The site on this target sets a mixed chemical problem. Aromatic and greasy side chains lie beside several positive charges, with a few negative ones among them, and a glycine-rich loop offers mostly bare backbone. A binder has to cover the greasy parts, answer the charges and find partners for exposed backbone groups, all at once. The target is a bacterial SnoaL-like domain-containing protein, and the binder is a minibinder of 89 residues. Every structure and every binding result here comes from computation; none has been measured.

Target sequence: MDELQALIERQRIVDLITELFVSTDRRDWPAVIGCFTPKVQFDMSSLGGAPPAEVAATEIVAGWERGLAPLAAVHHQAGNFQVRLRGDEADVHCYAIASHYLPNPTGRNTRVFVGSYDLGLRAEAGRWRIHAFRFNAKYVEGNLELEKAAAGS

Starting binder, the first parent sequence: MRVLLEESRAKTAEQRIEAMREIIRELEEDPRGRLEIMRTPFGGSIVQIFVDGRPYPTVVLGPLPPESEEERRALEELDRRLEELARRR

Both chains have a residue 42, so watch whose is meant.

### Mutant 1: E36T

E36 sits on the binder's first strand. It forms a salt bridge with the target's R108, hydrogen-bonds to the backbone of L144, and packs against L144 and E145. What happens when threonine takes its place?

The mutant is predicted to bind worse, so the parent sequence stands. The model gives no trustworthy placement for T36. A likely reason is charge: threonine is neutral and cannot form a salt bridge with R108.

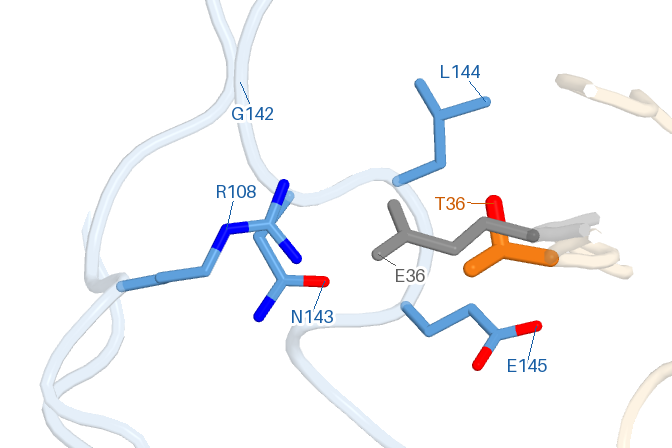
E36T, with the old side chain in gray, the new one in orange and the target's R108, L144 and E145 among the residues in blue; the variant is laid onto the earlier design's pose. Throughout, dashed lines are the polar contacts of just the one model drawn; a bond that most other predictions lack is treated as absent in the text.

### Mutant 2: M38R

M38, on the same strand, packs against the target's R111, F113 and L144. How does a long, positively charged arginine fare there?

It comes out behind in the prediction, and M38 stays. The new contacts can't be read with confidence, but arginine probably suffers from bringing positive charge toward R111.

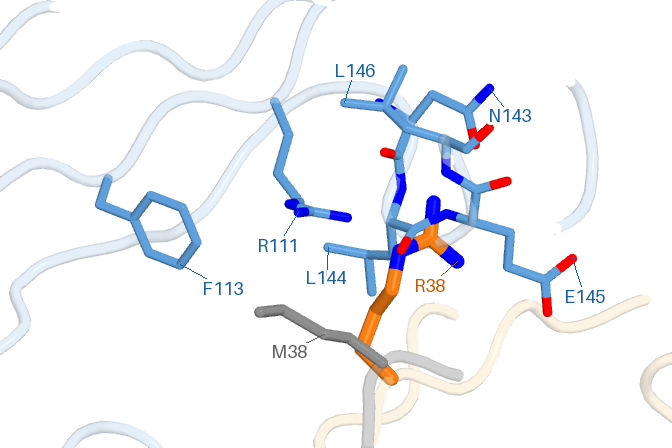
M38R laid onto the earlier design's pose, with the target's R111, F113 and L144 among the residues drawn.

### Mutant 3: E36R/M38I/T40S

Three first-strand mutations arrive together. E36 and M38 have the contacts already described, and T40 hydrogen-bonds to the backbone of the target's G48. Does the trio improve on the parent sequence?

The prediction is a loss, and none of the three is kept. No reliable contacts are available for the new residues. R36 would place like charge near R108, which may contribute, but the blame can't be divided.

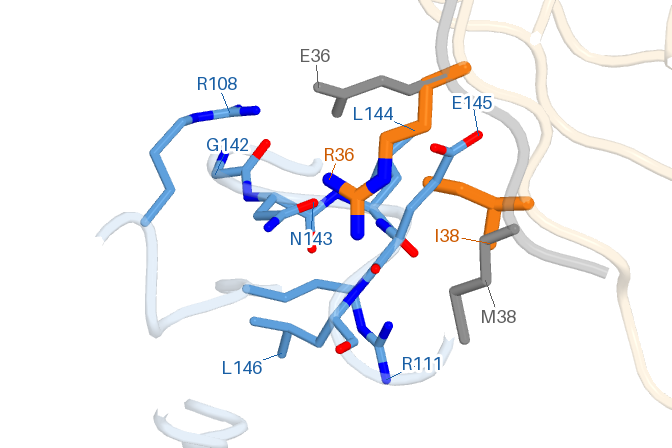
E36R and M38I laid onto the earlier design's pose, with the target's R108, R111, F113, L144 and E145 among the surrounding residues.

### Mutant 4: F42Y

The binder's F42, in a loop, packs against the target's F42, M44, G49 and W64. Tyrosine keeps the ring and adds a hydroxyl. Is that polar group welcome?

It is expected to help, and by a large margin, so Y42 joins the parent sequence. Y42 keeps all the old contacts, adds packing on L47 and hydrogen-bonds to W64. The binder's T40 also gains a hydrogen bond to the backbone of L47. The likely benefit is an aromatic ring that can also make a polar contact.

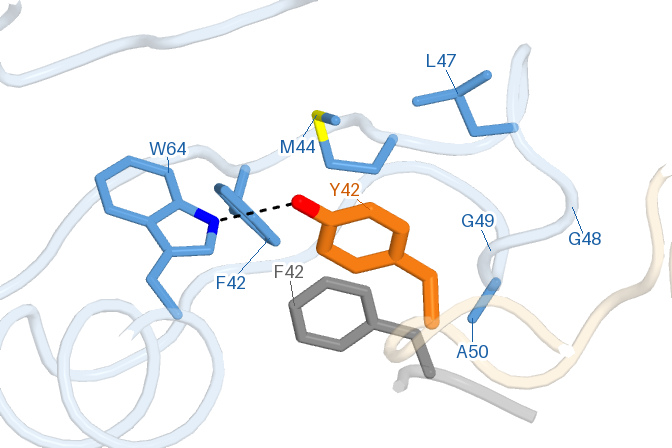
Close-up of F42Y with the target's F42, M44, L47, G49 and W64.

### Mutant 5: Y42L

Y42 now packs on the target's F42, M44, L47, G49 and W64, and hydrogen-bonds to W64. Can leucine, greasy but not aromatic, do the same job?

This mutation is predicted to weaken binding greatly, and Y42 remains. L42's contacts are uncertain, but leucine has neither a ring nor a hydroxyl, which probably explains the loss.

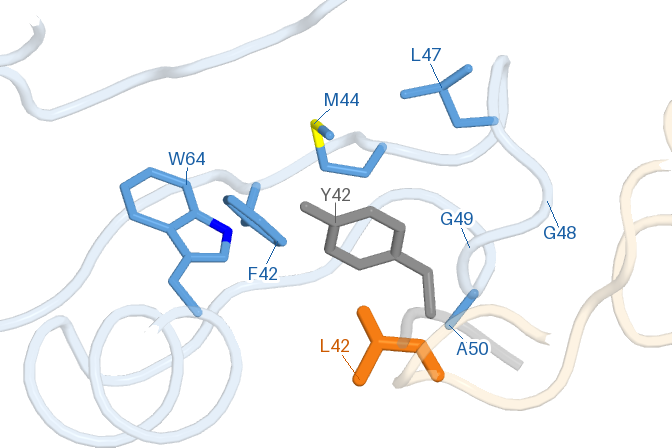
Close-up of Y42L with the target's F42, M44, L47, G49 and W64.

### Mutant 6: E36D/Y42E/R87Y

E36D keeps the negative charge on a shorter side chain, Y42E swaps the ring for a charge, and R87Y changes a second-helix residue with no steady target contact. What does the combination do?

It is expected to hurt badly, and the parent sequence is unchanged. None of the new residues is placed with confidence. A charge among the greasy neighbors of position 42 is a plausible culprit, though the mutations aren't separated.

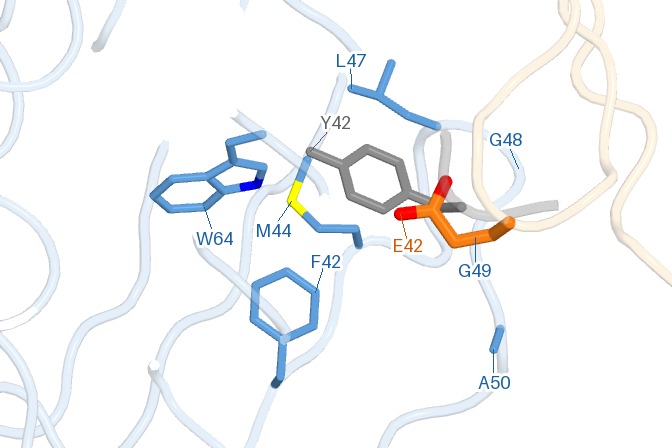
Close-up of Y42E with the target's F42, M44, L47, G49 and W64.

### Mutant 7: M38Y

M38 still packs against the target's R111, F113 and L144. Does an aromatic side chain suit this spot?

The mutant comes out ahead in the prediction, and Y38 enters the parent sequence. It touches the same three residues as before, so the gain may come from the larger, aromatic surface it offers them.

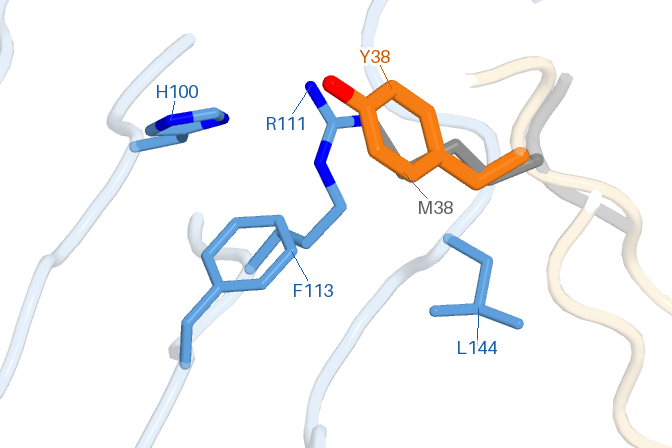
Close-up of M38Y with the target's H100, R111, F113 and L144.

### Mutant 8: I37F/Y38M/G62P

I37 hydrogen-bonds through its backbone to the target's E145, Y38 packs as just described, and G62, in a loop, only grazes G48. What follows when all three change?

A large predicted loss follows, and the parent sequence stays put. F37 keeps the backbone bond, M38 touches the same residues as Y38, and P62 has only faint contact with G48 and G49. These contacts don't explain the size of the drop.

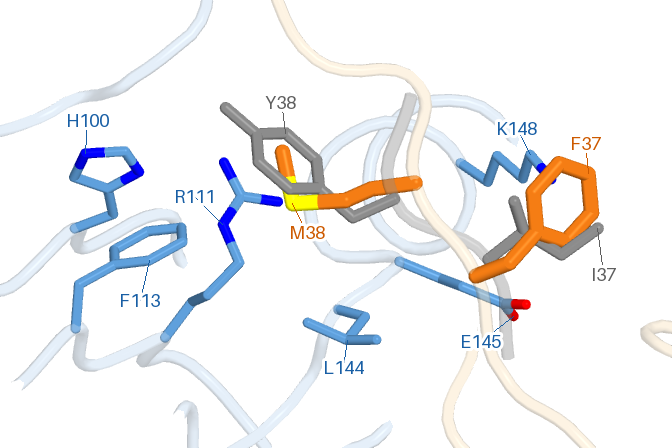
Close-up of Y38M and I37F with the target's R111, F113, L144, E145 and K148 among the residues drawn.

### Mutant 9: Y42I

Y42 packs on the target's F42, M44, L47 and W64, and hydrogen-bonds to W64. Might a branched, greasy isoleucine fill the space instead?

The mutant is predicted to bind far worse, and Y42 is retained. I42 packs on M44, L47 and G49, but contact with F42 and W64 is gone. The binder's I46 and T58 pick up new contacts at L144 and V140, evidently without making up for it. Losing the aromatic, polar-tipped side chain is the likely cause.

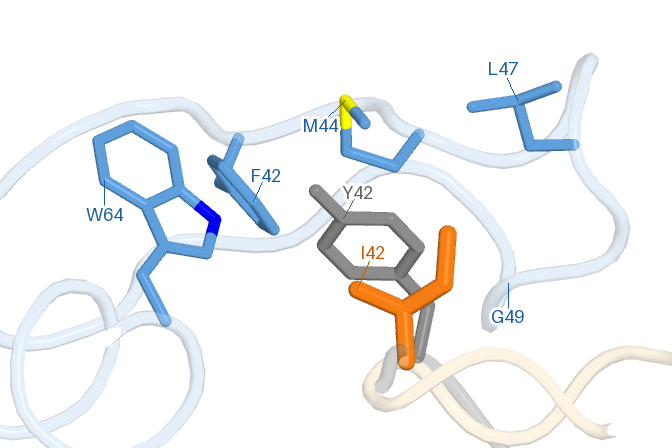
Close-up of Y42I with the target's F42, M44, L47, G49 and W64.

### Mutant 10: L5I/E7R/P57D

None of these three residues makes steady contact with the target: L5 and E7 lie in a loop near the start of the binder, P57 on its third strand. Can changing them matter?

Binding is predicted to strengthen, and all three mutations are carried forward. I5 now packs on A137, K138 and Y139 and shares a backbone-to-backbone hydrogen bond with K138. R7 hydrogen-bonds to N136, despite lying near the like charge of R134. D57 still touches nothing. The new contacts at 5 and 7 may account for the gain, but the mutations aren't tested apart.

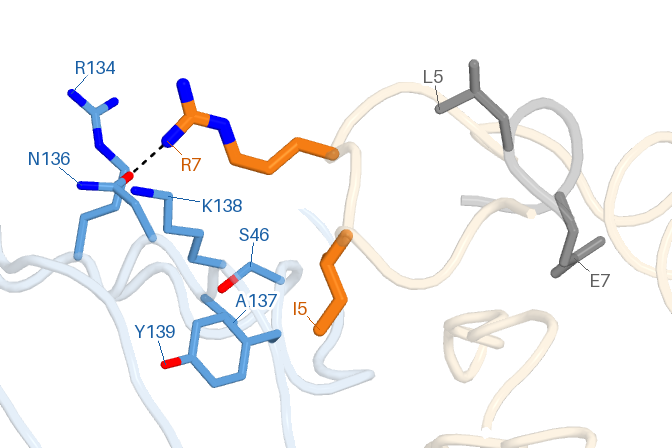
Close-up of E7R and L5I, with the old binder laid onto the new pose and the target's R134, N136, A137, K138 and Y139 among the residues drawn.

### Mutant 11: L4I

L4, next to I5, packs on the target's Y139. Isoleucine has the same atoms in a different branching. Is it an equal trade?

It is predicted to bind worse, and L4 stays. I4 has no steady target contact, and neighboring I5 loses its backbone bond with K138 and its packing on Y139. The weaker hold on this strand probably explains the result.

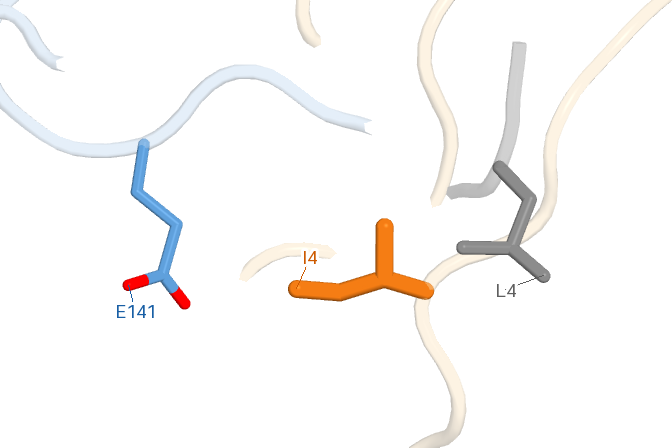
Close-up of L4I, with the old binder laid onto the new pose and the target's E141.

### Mutant 12: E36Y/P41A/Y42F

E36 holds its salt bridge with R108, its bond to the L144 backbone and its packing on E145. P41 lightly touches G63 and G67, and Y42 has its usual aromatic neighbors and its bond to W64. Where does this triple mutant land?

Far behind the parent sequence in the prediction, so nothing changes. The new contacts are not dependable. Y36 has no charge to offer R108, and F42 has no hydroxyl; either could contribute.

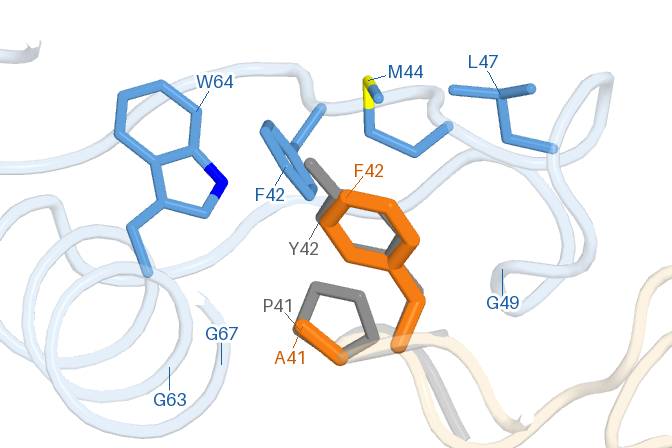
Close-up of Y42F and P41A with the target's F42, M44, L47, G63, W64 and G67 among the residues drawn.

### Mutant 13: E83R

E83, on the binder's second helix, forms a salt bridge with the target's K148. What does reversing its charge do?

It is expected to hurt binding severely, and E83 is kept. R83 has no steady contact, and I5 loses its packing on Y139. Like charges repel, so arginine facing K148 is the probable problem.

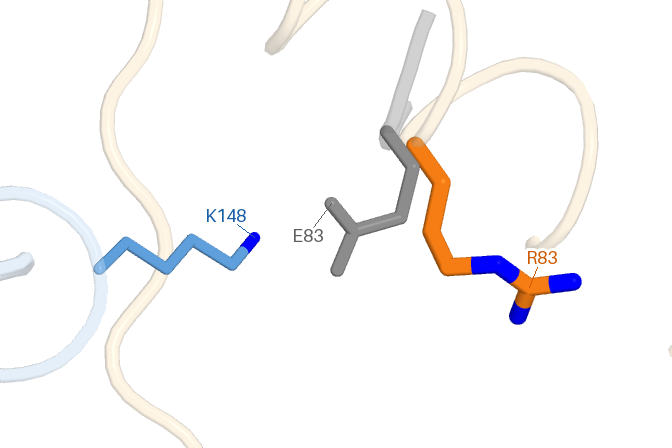
Close-up of E83R with the target's K148.

### Mutant 14: L4Y

L4 again, packing on the target's Y139. Would a larger aromatic residue do better?

The prediction is a loss, and leucine remains. Y4 packs on K138 instead of Y139, while I5 gains contact with V140. Giving up the greasy contact with Y139 may be what costs it.

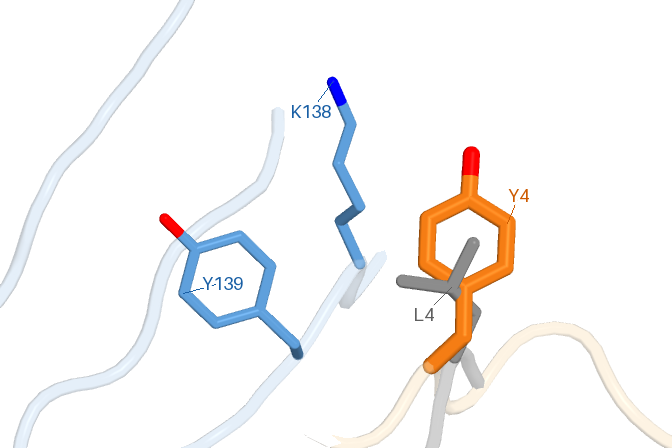
Close-up of L4Y with the target's K138 and Y139.

### Mutant 15: I5Y/Y38M/Y42F

I5 packs on A137, K138 and Y139 and pairs with the backbone of K138; Y38 and Y42 keep their familiar contacts. What happens when all three are replaced?

The mutant falls far behind in the prediction, leaving the parent sequence as it is. Y5 keeps only A137, M38 touches the same residues as Y38, and F42 loses the bond to W64. R7 also loses its bond to N136. The lost polar contacts are a likely factor, but the shares are unknown.

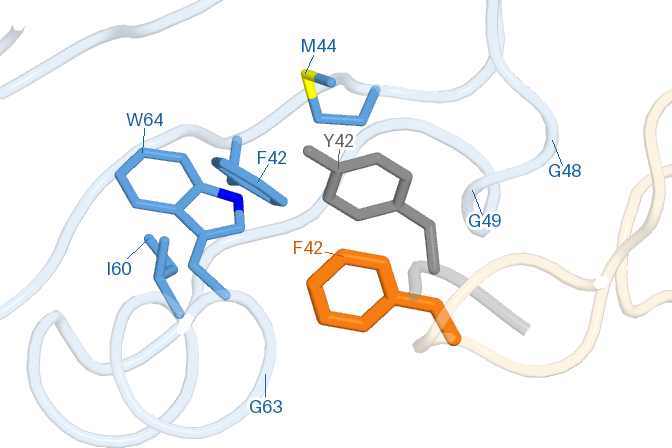
Close-up of Y42F with the target's F42, M44, G49, G63 and W64 among the residues drawn.

### Mutant 16: I37T

I37's recorded link is a backbone hydrogen bond to the target's E145. Does its side chain matter, then?

A large predicted loss says it does, and I37 stays. T37 keeps the backbone bond and even adds a hydrogen bond to K148, so the contacts don't explain the result.

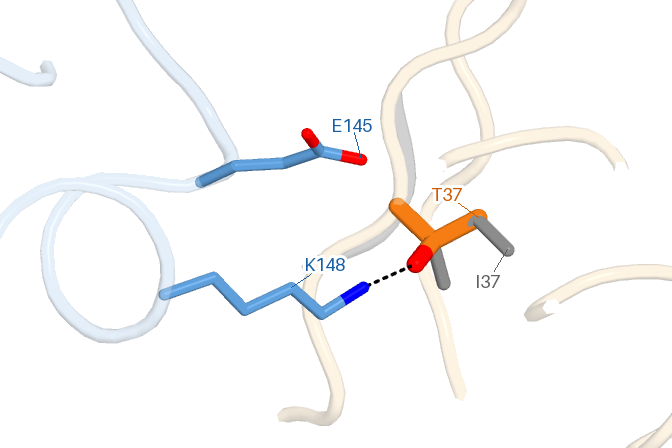
Close-up of I37T with the target's E145 and K148.

### Mutant 17: V47Y/L64P

V47, on the second strand, has no steady target contact; L64, in a loop, packs on the target's P51. What do these two mutations do together?

They come out ahead in the prediction, and both are carried forward. Neither Y47 nor P64 touches the target steadily, and the P51 contact is lost. The binder's V60 gains packing on L47, but that hardly accounts for the gain, and neither mutation can be credited alone.

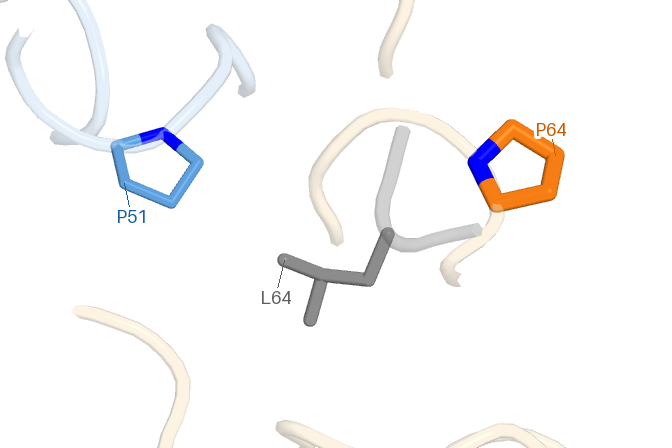
Close-up of L64P with the target's P51.

### The finished design

The last parent sequence is the overall best, with a large predicted gain over the starting binder. It carries L5I, E7R, M38Y, F42Y, V47Y, P57D and L64P.

Final binder: MRVLIERSRAKTAEQRIEAMREIIRELEEDPRGRLEIYRTPYGGSIYQIFVDGRPYDTVVLGPPPPESEEERRALEELDRRLEELARRR

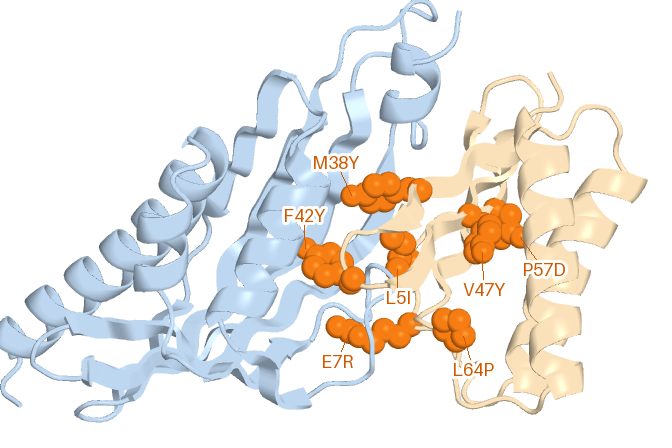
The whole final complex, with the target in pale blue, the binder in pale orange and the side chains that differ from the start as orange spheres.

### What this target wants from a binder

Position 42 matters most clearly. The predictions favor tyrosine, whose ring sits among the target's F42, M44, L47 and W64 while it also hydrogen-bonds to W64. Phenylalanine lacks that bond, and leucine and isoleucine fare much worse; glutamate also fails, though only in company.

Position 38 favors an uncharged aromatic beside R111, F113 and L144. Tyrosine beats methionine, and arginine is best avoided.

The positive charges of R108 and K148 favor glutamate at 36 and 83. Threonine at 36 and arginine at 83 each hurt alone; aspartate at 36 remains unsettled, having been tried only alongside other mutations.

At position 4, leucine on Y139 is favored over isoleucine or tyrosine. Isoleucine at 5 and arginine at 7 go with better predicted binding, but as a set. Position 37 favors isoleucine over threonine for reasons the contacts don't show. The gain from Y47 and P64 is a similar reminder: a residue without a steady target contact can still belong to a better prediction.